# Reading a minibinder interface on a YokE-like PH domain

The target is a YokE-like PH domain-containing protein from Spirochaetota, possibly just one domain of it: MDASVEAFWAGFEKETGEKALCRTMGQYFPSPKDRSDWGLLVLSPSGLRFRKTPSENWFASIFKASSSAVPSRSEDDLVIPYSSINRISLPPKKFLDFLFGTPFCAFTVSYQHDGKEKEARFAADPKSDILARLHASIQAQ

The starting design is a 75-residue minibinder: QISAKELLELLREAIKLAEEVIKKASEEDKDFIEEMIDSLRSMKNFLKTMPADEPDREFMKRIVESIIERLKKLQ

Structure prediction before any mutation:
Amino acid sequence: MDASVEAFWAGFEKETGEKALCRTMGQYFPSPKDRSDWGLLVLSPSGLRFRKTPSENWFASIFKASSSAVPSRSEDDLVIPYSSINRISLPPKKFLDFLFGTPFCAFTVSYQHDGKEKEARFAADPKSDILARLHASIQAQ
Amino acid sequence: QISAKELLELLREAIKLAEEVIKKASEEDKDFIEEMIDSLRSMKNFLKTMPADEPDREFMKRIVESIIERLKKLQ
């Protein structure tokens, strides 16, 4: 195991206060009109978390003005507790074509937040077991 | 099993090819190629800022190879 990868995840678990039980690269779709965010999909004991990568444009702008970088912060993550999830469903077929013929495992999480039902749309490697593990984690609640 | 360094090099080659192809592309194809470039740059940024385990690197490799194959057909 790469020592820099171990250090990253140790820092992530310290920052968030939870273990990263399952983790993979993924995409989040904030709306049908916006480009997807690429980042980390993480299953922790209490819920699903998505942390997007820092913007390259933002990163380049900060680097040009100063050498200090603003790392991703846990408060900017999308966090969906398992107890808040109503259902997981497949997205409309049209999402299947935007990845240049490369299949993704696309799914939508419907959940309660502040008394309202919300949806979060994700995509991940179809060979990843993250969706099956998400189902199992919800059932274990 | 592709290393992060090898994957970064593949991404650089794919971006260079996309930038060459877009210069001569139809307006219809330009939108499609711009989406390819955005995805390639996003994967490159992910590799520079996030841990990429072997399964994630292999998945990215499949996407990049599919993009390269499509770009070659658009030349």

The binder's second and third helices lie across a sheet of the target bearing Met25, Trp38 and Leu40. Target loops supply Phe100, Asp125 and the Thr53–Pro54 stretch, while the binder's connecting loop meets target Val5, Phe8 and Trp9.

All structures and effects here come from computation, not experiment. Each candidate carries mutations in the binder and is compared with the parent, the best design so far.

## 1. Positions 45 and 62

This candidate has serine in place of Asn45 and tyrosine in place of Arg62. Of the two designs, the parent is by far the better predicted binder. Ser45 keeps a hydrogen bond to the target's Pro54 backbone but loses one to Thr53. Tyr62 exchanges a salt bridge with target Asp125 for packing on Thr102 and Pro103, possibly a poor trade.

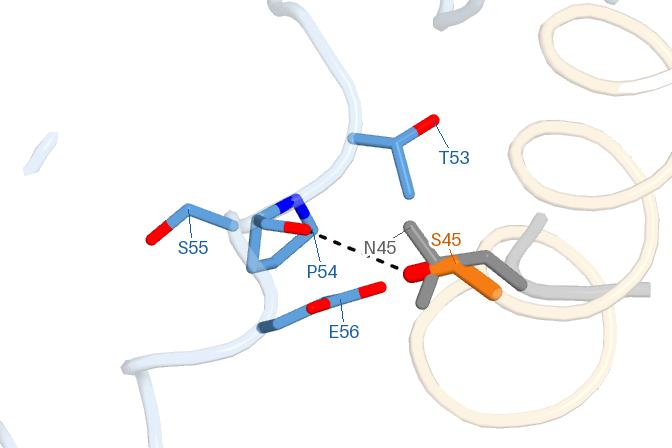
Serine in place of Asn45 near target Thr53 and Pro54, with the old side chain gray, the new one orange and target residues blue. The close-ups each come from a single predicted structure, whose polar contacts are dashed; the description keeps to bonds found in a majority of the models.

## 2. Positions 35 and 51

With leucine in place of Glu35 and aspartate in place of Pro51, predicted affinity falls. Leu35 still meets target Phe100 and adds Arg35. Asp51 loses target Trp9 and Leu40 and sits against Ser4, Val5 and Phe8, a largely nonpolar patch that probably suits a charge badly.

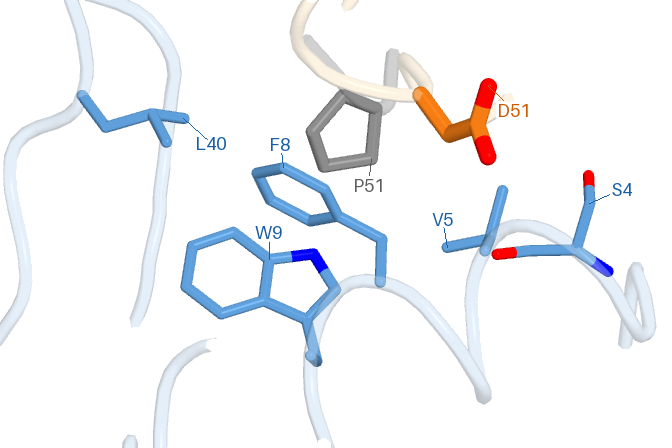
Aspartate in place of Pro51, beside target Val5, Phe8 and Trp9.

## 3. Positions 46 and 59

With valine in place of Phe46 and tryptophan in place of Phe59, the modelled binder holds the target less firmly. Trp59 loses target Met25 but gains Gly26 and Trp38. The shorter Val46 no longer reaches target Gly39 and Leu40, which may leave a gap.

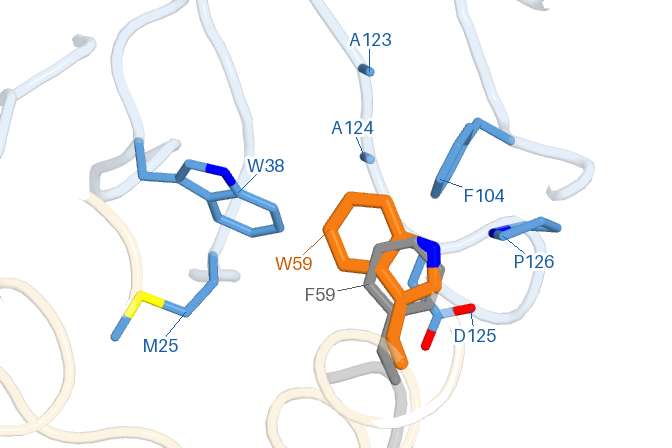
Tryptophan in place of Phe59, among target Met25, Trp38 and Phe104.

## 4. Positions 62 and 63

The candidate with phenylalanine in place of Arg62 and asparagine in place of Ile63 looks, in prediction, like a much worse binder than the parent. Again the bridge to target Asp125 disappears. Asn63 keeps isoleucine's neighbours, target Trp38, Thr102 and Phe104, but brings a polar amide among aromatic rings. Either change could be costly.

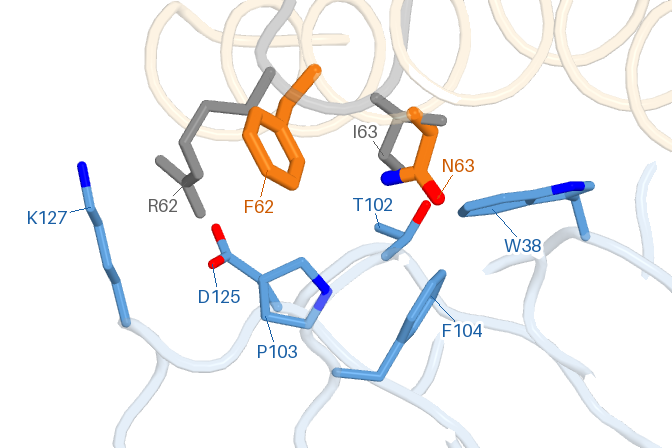
Phenylalanine in place of Arg62 and asparagine in place of Ile63, near target Trp38, Thr102 and Asp125.

## 5. Positions 43 and 66

As a result of glutamine in place of Met43 and lysine in place of Ser66, computed affinity decreases sharply. Gln43 still lies on target Trp38, though it is more polar. Serine's hydrogen bond to the target's Phe100 backbone is gone, and Lys66 only grazes that loop.

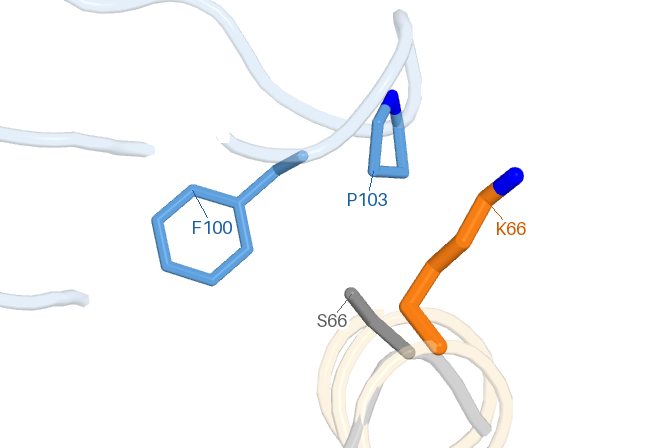
Lysine in place of Ser66 near target Phe100 and Pro103, with the old binder laid onto the new pose.

## 6. Positions 46 and 59

Here leucine stands in place of both Phe46 and Phe59. The parent is predicted to be much the better binder. Leu46 loses target Gly39 and Leu40, and Leu59 loses Ala124 and Pro126. Hydrophobicity alone seems insufficient: leucine covers less surface than a flat ring.

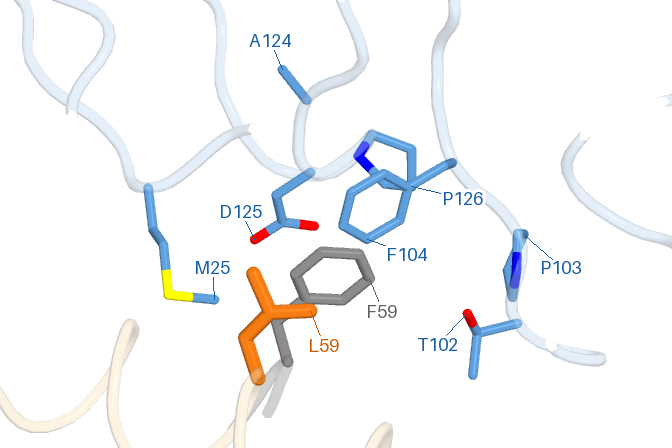
Leucine in place of Phe59, near target Met25, Phe104 and Asp125.

## 7. Positions 42 and 59

With leucine in place of Ser42 and threonine in place of Phe59, expected affinity falls steeply. The complex cannot be modelled reliably, so no new contacts can be read. Leucine might crowd target Trp38, where serine rested, and threonine might underfill the space beside Met25.

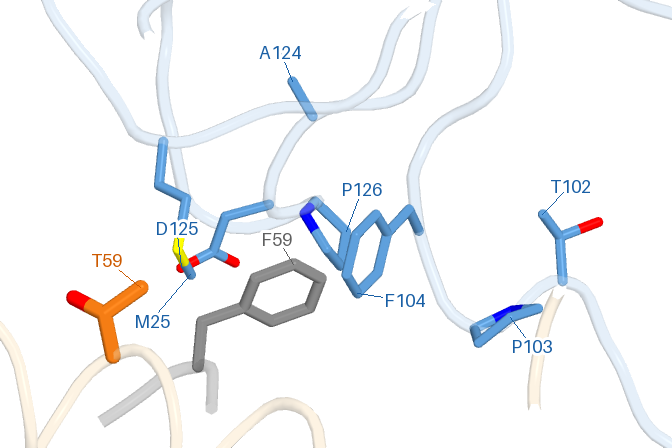
Threonine in place of Phe59, with target Met25, Phe104 and Ala124.

## 8. Positions 49 and 66

With tyrosine in place of both Thr49 and Ser66, the modelled binder holds the target about as firmly as before. Tyr49 rests on target Pro54, as threonine did. Tyr66 gives up the hydrogen bond to target Phe100 but lies against Gly101 and Thr102, which may compensate. Neither mutation is kept.

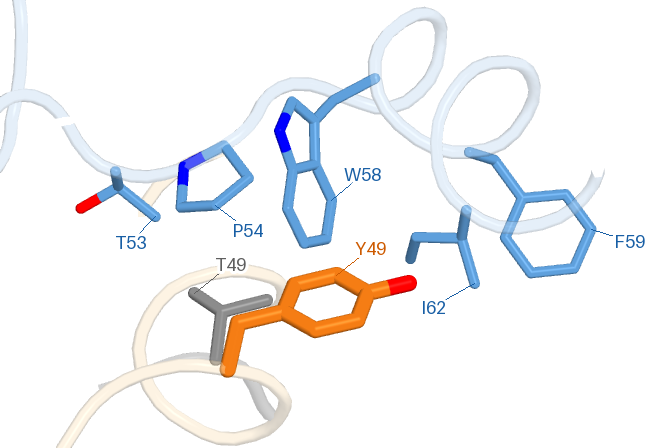
Tyrosine in place of Thr49, near target Thr53, Pro54 and Trp58.

## 9. Positions 56 and 59

The candidate with isoleucine in place of Asp56 and tyrosine in place of Phe59 looks like a better binder than the parent in the prediction. Ile56 still packs on target Thr24 and Met25, without aspartate's hydrogen bonds. Tyr59 keeps target Met25, Ala124 and Asp125 but loses Phe104 and Pro126.

These losses do not explain the gain. Perhaps covering methionine with a nonpolar side chain avoids the cost of stripping water from a carboxylate. Both mutations pass into the new parent.

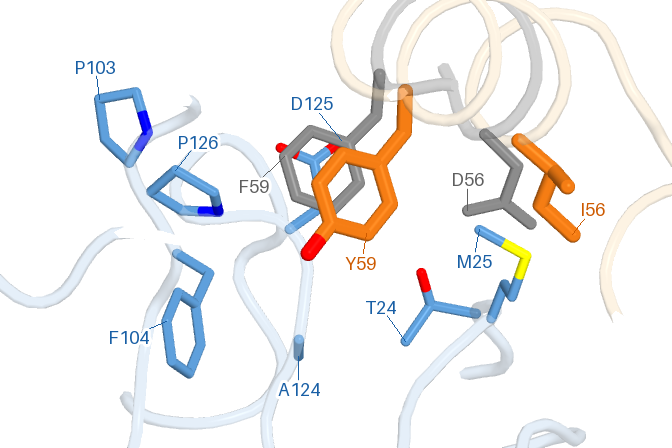
Isoleucine in place of Asp56 and tyrosine in place of Phe59, by target Thr24, Met25 and Asp125.

## 10. Positions 39 and 62

As a result of phenylalanine in place of Ser39 and lysine in place of Arg62, predicted affinity decreases greatly. No dependable binding arrangement emerges. A ring may not fit where serine met target Trp38 and Phe100, and lysine, although positive, may not reproduce arginine's pairing with target Asp125.

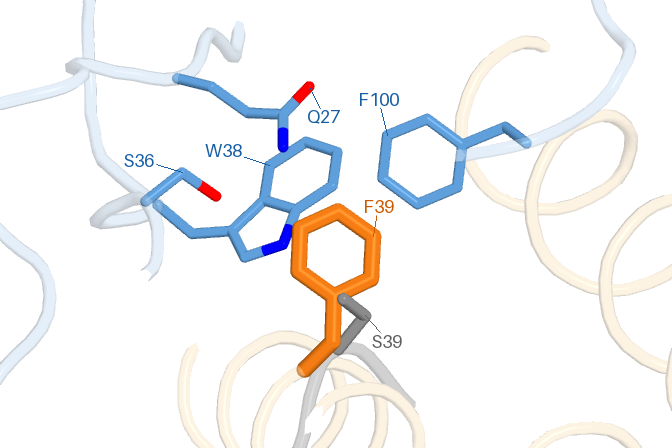
Phenylalanine in place of Ser39, with target Trp38 and Phe100.

## 11. Positions 42 and 67

Next come proline in place of Ser42 and tyrosine in place of Ile67. The better predicted binder, by a wide margin, is the parent. Pro42 still touches target Trp38, but proline lacks the backbone NH a helix needs. Tyr67 finds no stable partner, and binder residues 36, 39 and 67 all lose target Phe100.

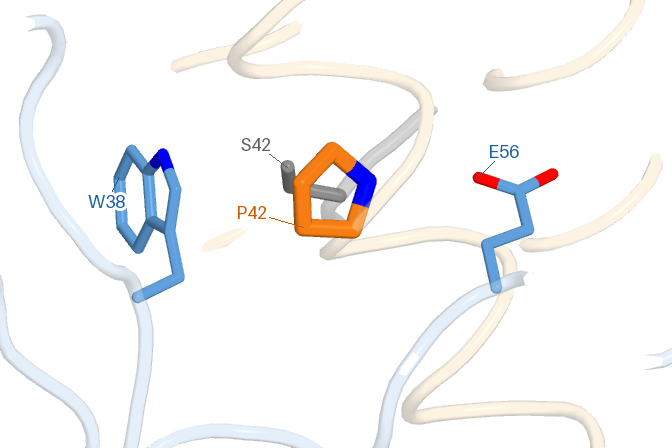
Proline in place of Ser42, near target Trp38 and Glu56.

## 12. Positions 39 and 51

With aspartate in place of Ser39 and alanine in place of Pro51, computed affinity rises. Asp39 leaves target Phe100 but gains a hydrogen bond to Trp38, whose ring NH is a natural donor. Ala51 loses target Val5 and Leu40, keeps Phe8 and Trp9, and adds a backbone hydrogen bond to Trp9. Either new bond may help, and this candidate becomes the parent.

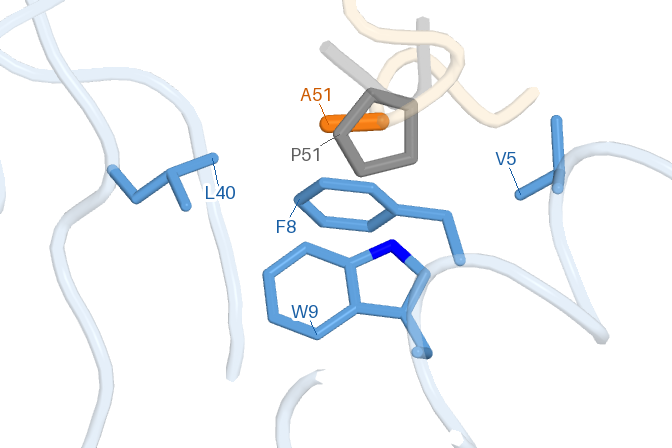
Alanine in place of Pro51, beside target Phe8 and Trp9.

## 13. Positions 51 and 67

With phenylalanine in place of Ala51 and valine in place of Ile67, the binder is expected to hold the target far less firmly. Val67 packs on target Phe100, which isoleucine only brushed. Phe51 meets target Val5 and Phe8 but loses Trp9 and its hydrogen bond, suggesting that bulk keeps the loop from settling.

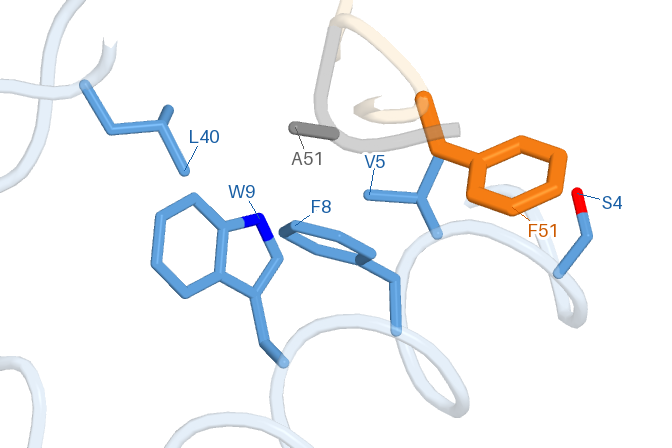
Phenylalanine in place of Ala51, near target Val5, Phe8 and Trp9.

## 14. Positions 36 and 59

The candidate with leucine in place of both Met36 and Tyr59 looks much worse than the parent in modelled binding. Leu36 preserves the contact with target Phe100, although binder Phe32 loses it. Leu59 trades target Ala124 for Phe104. As in candidate 6, leucine may be a poor substitute for a ring here.

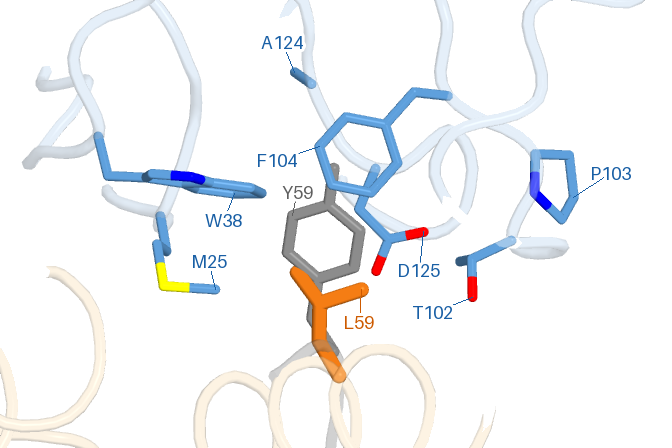
Leucine in place of Tyr59, among target Met25, Phe104 and Ala124.

## 15. Positions 60 and 62

As a result of isoleucine in place of Met60 and tryptophan in place of Arg62, predicted affinity decreases markedly. Binder residues 56 and 60 both leave target Met25. Trp62 has no bridge to target Asp125 and instead meets Ile88, Leu90 and His135, hydrogen bonding to the last. The binder appears displaced from its site.

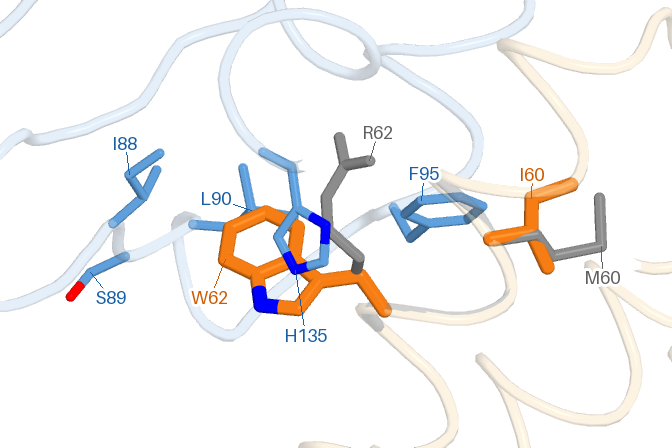
Isoleucine in place of Met60 and tryptophan in place of Arg62 near target Leu90, Phe95 and His135, with the old binder laid onto the new pose.

## 16. Positions 45 and 50

This candidate has phenylalanine in place of Asn45 and lysine in place of Met50. The parent is the better predicted binder of the two. Phe45 packs on target Thr53 and Pro54, but its ring cannot replace asparagine's hydrogen bond to the Pro54 backbone, and contacts with target Glu56 and Phe59 disappear. Lys50, like methionine, only skims the target.

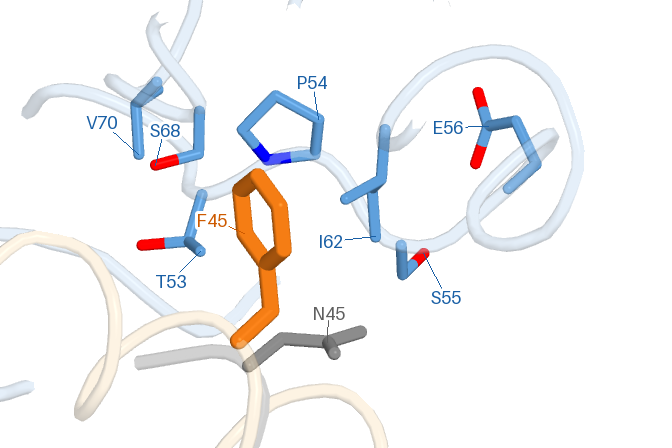
Phenylalanine in place of Asn45, beside target Thr53, Pro54 and Glu56.

## 17. Positions 34 and 51

With tyrosine in place of Glu34 and methionine in place of Ala51, computed affinity falls. Glutamate scarcely reached target Arg35, and Tyr34 makes no lasting contact. Met51 sits on target Ser4, Val5 and Phe8 and, like Phe51, forfeits Trp9, again hinting at limited room.

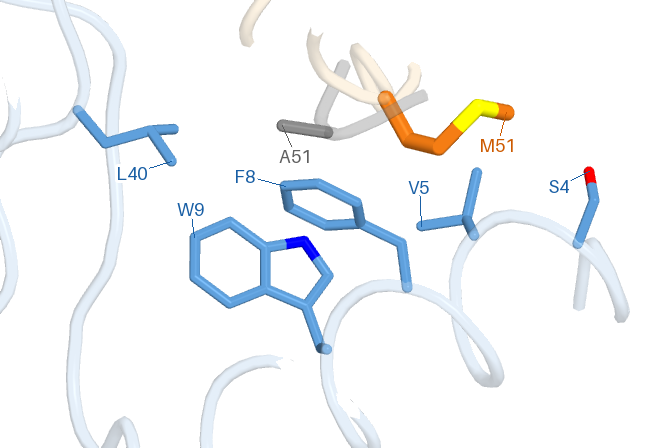
Methionine in place of Ala51, near target Ser4, Phe8 and Trp9.

## What the target asks of a binder

The best design overall is candidate 12, which carries Asp39, Ala51, Ile56 and Tyr59 and is predicted to bind better than the starting design: QISAKELLELLREAIKLAEEVIKKASEEDKDFIEEMIDDLRSMKNFLKTMAADEPIREYMKRIVESIIERLKKLQ

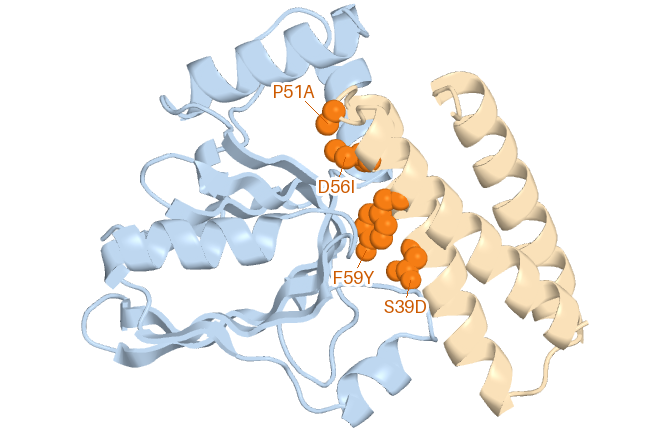
The final complex, with the target pale blue, the binder pale orange and side chains that differ from the start as orange spheres.

Because mutations came in pairs, single-position preferences remain inferences. The predictions favor a hydrophobic cover over target Met25, built from binder Met43, Phe46, Ile56, Met60 and a tyrosine or phenylalanine at 59. Nearby, binder Ile63 packs on target Trp38, and binder Phe32 and Met36 on target Phe100.

Around this core, they favor specific polar partners: binder Asp39 for target Trp38, Asn45 for the target's Pro54 backbone, and Arg62 for target Asp125. Every candidate replacing Arg62 fares far worse. At binder position 51 they favor a small residue whose backbone can reach target Trp9.

The predictions discourage bulk or charge at 51, aliphatic or small side chains at 46 and 59, polar ones at 43 and 63, a large ring at 39, and leucine or proline at 42.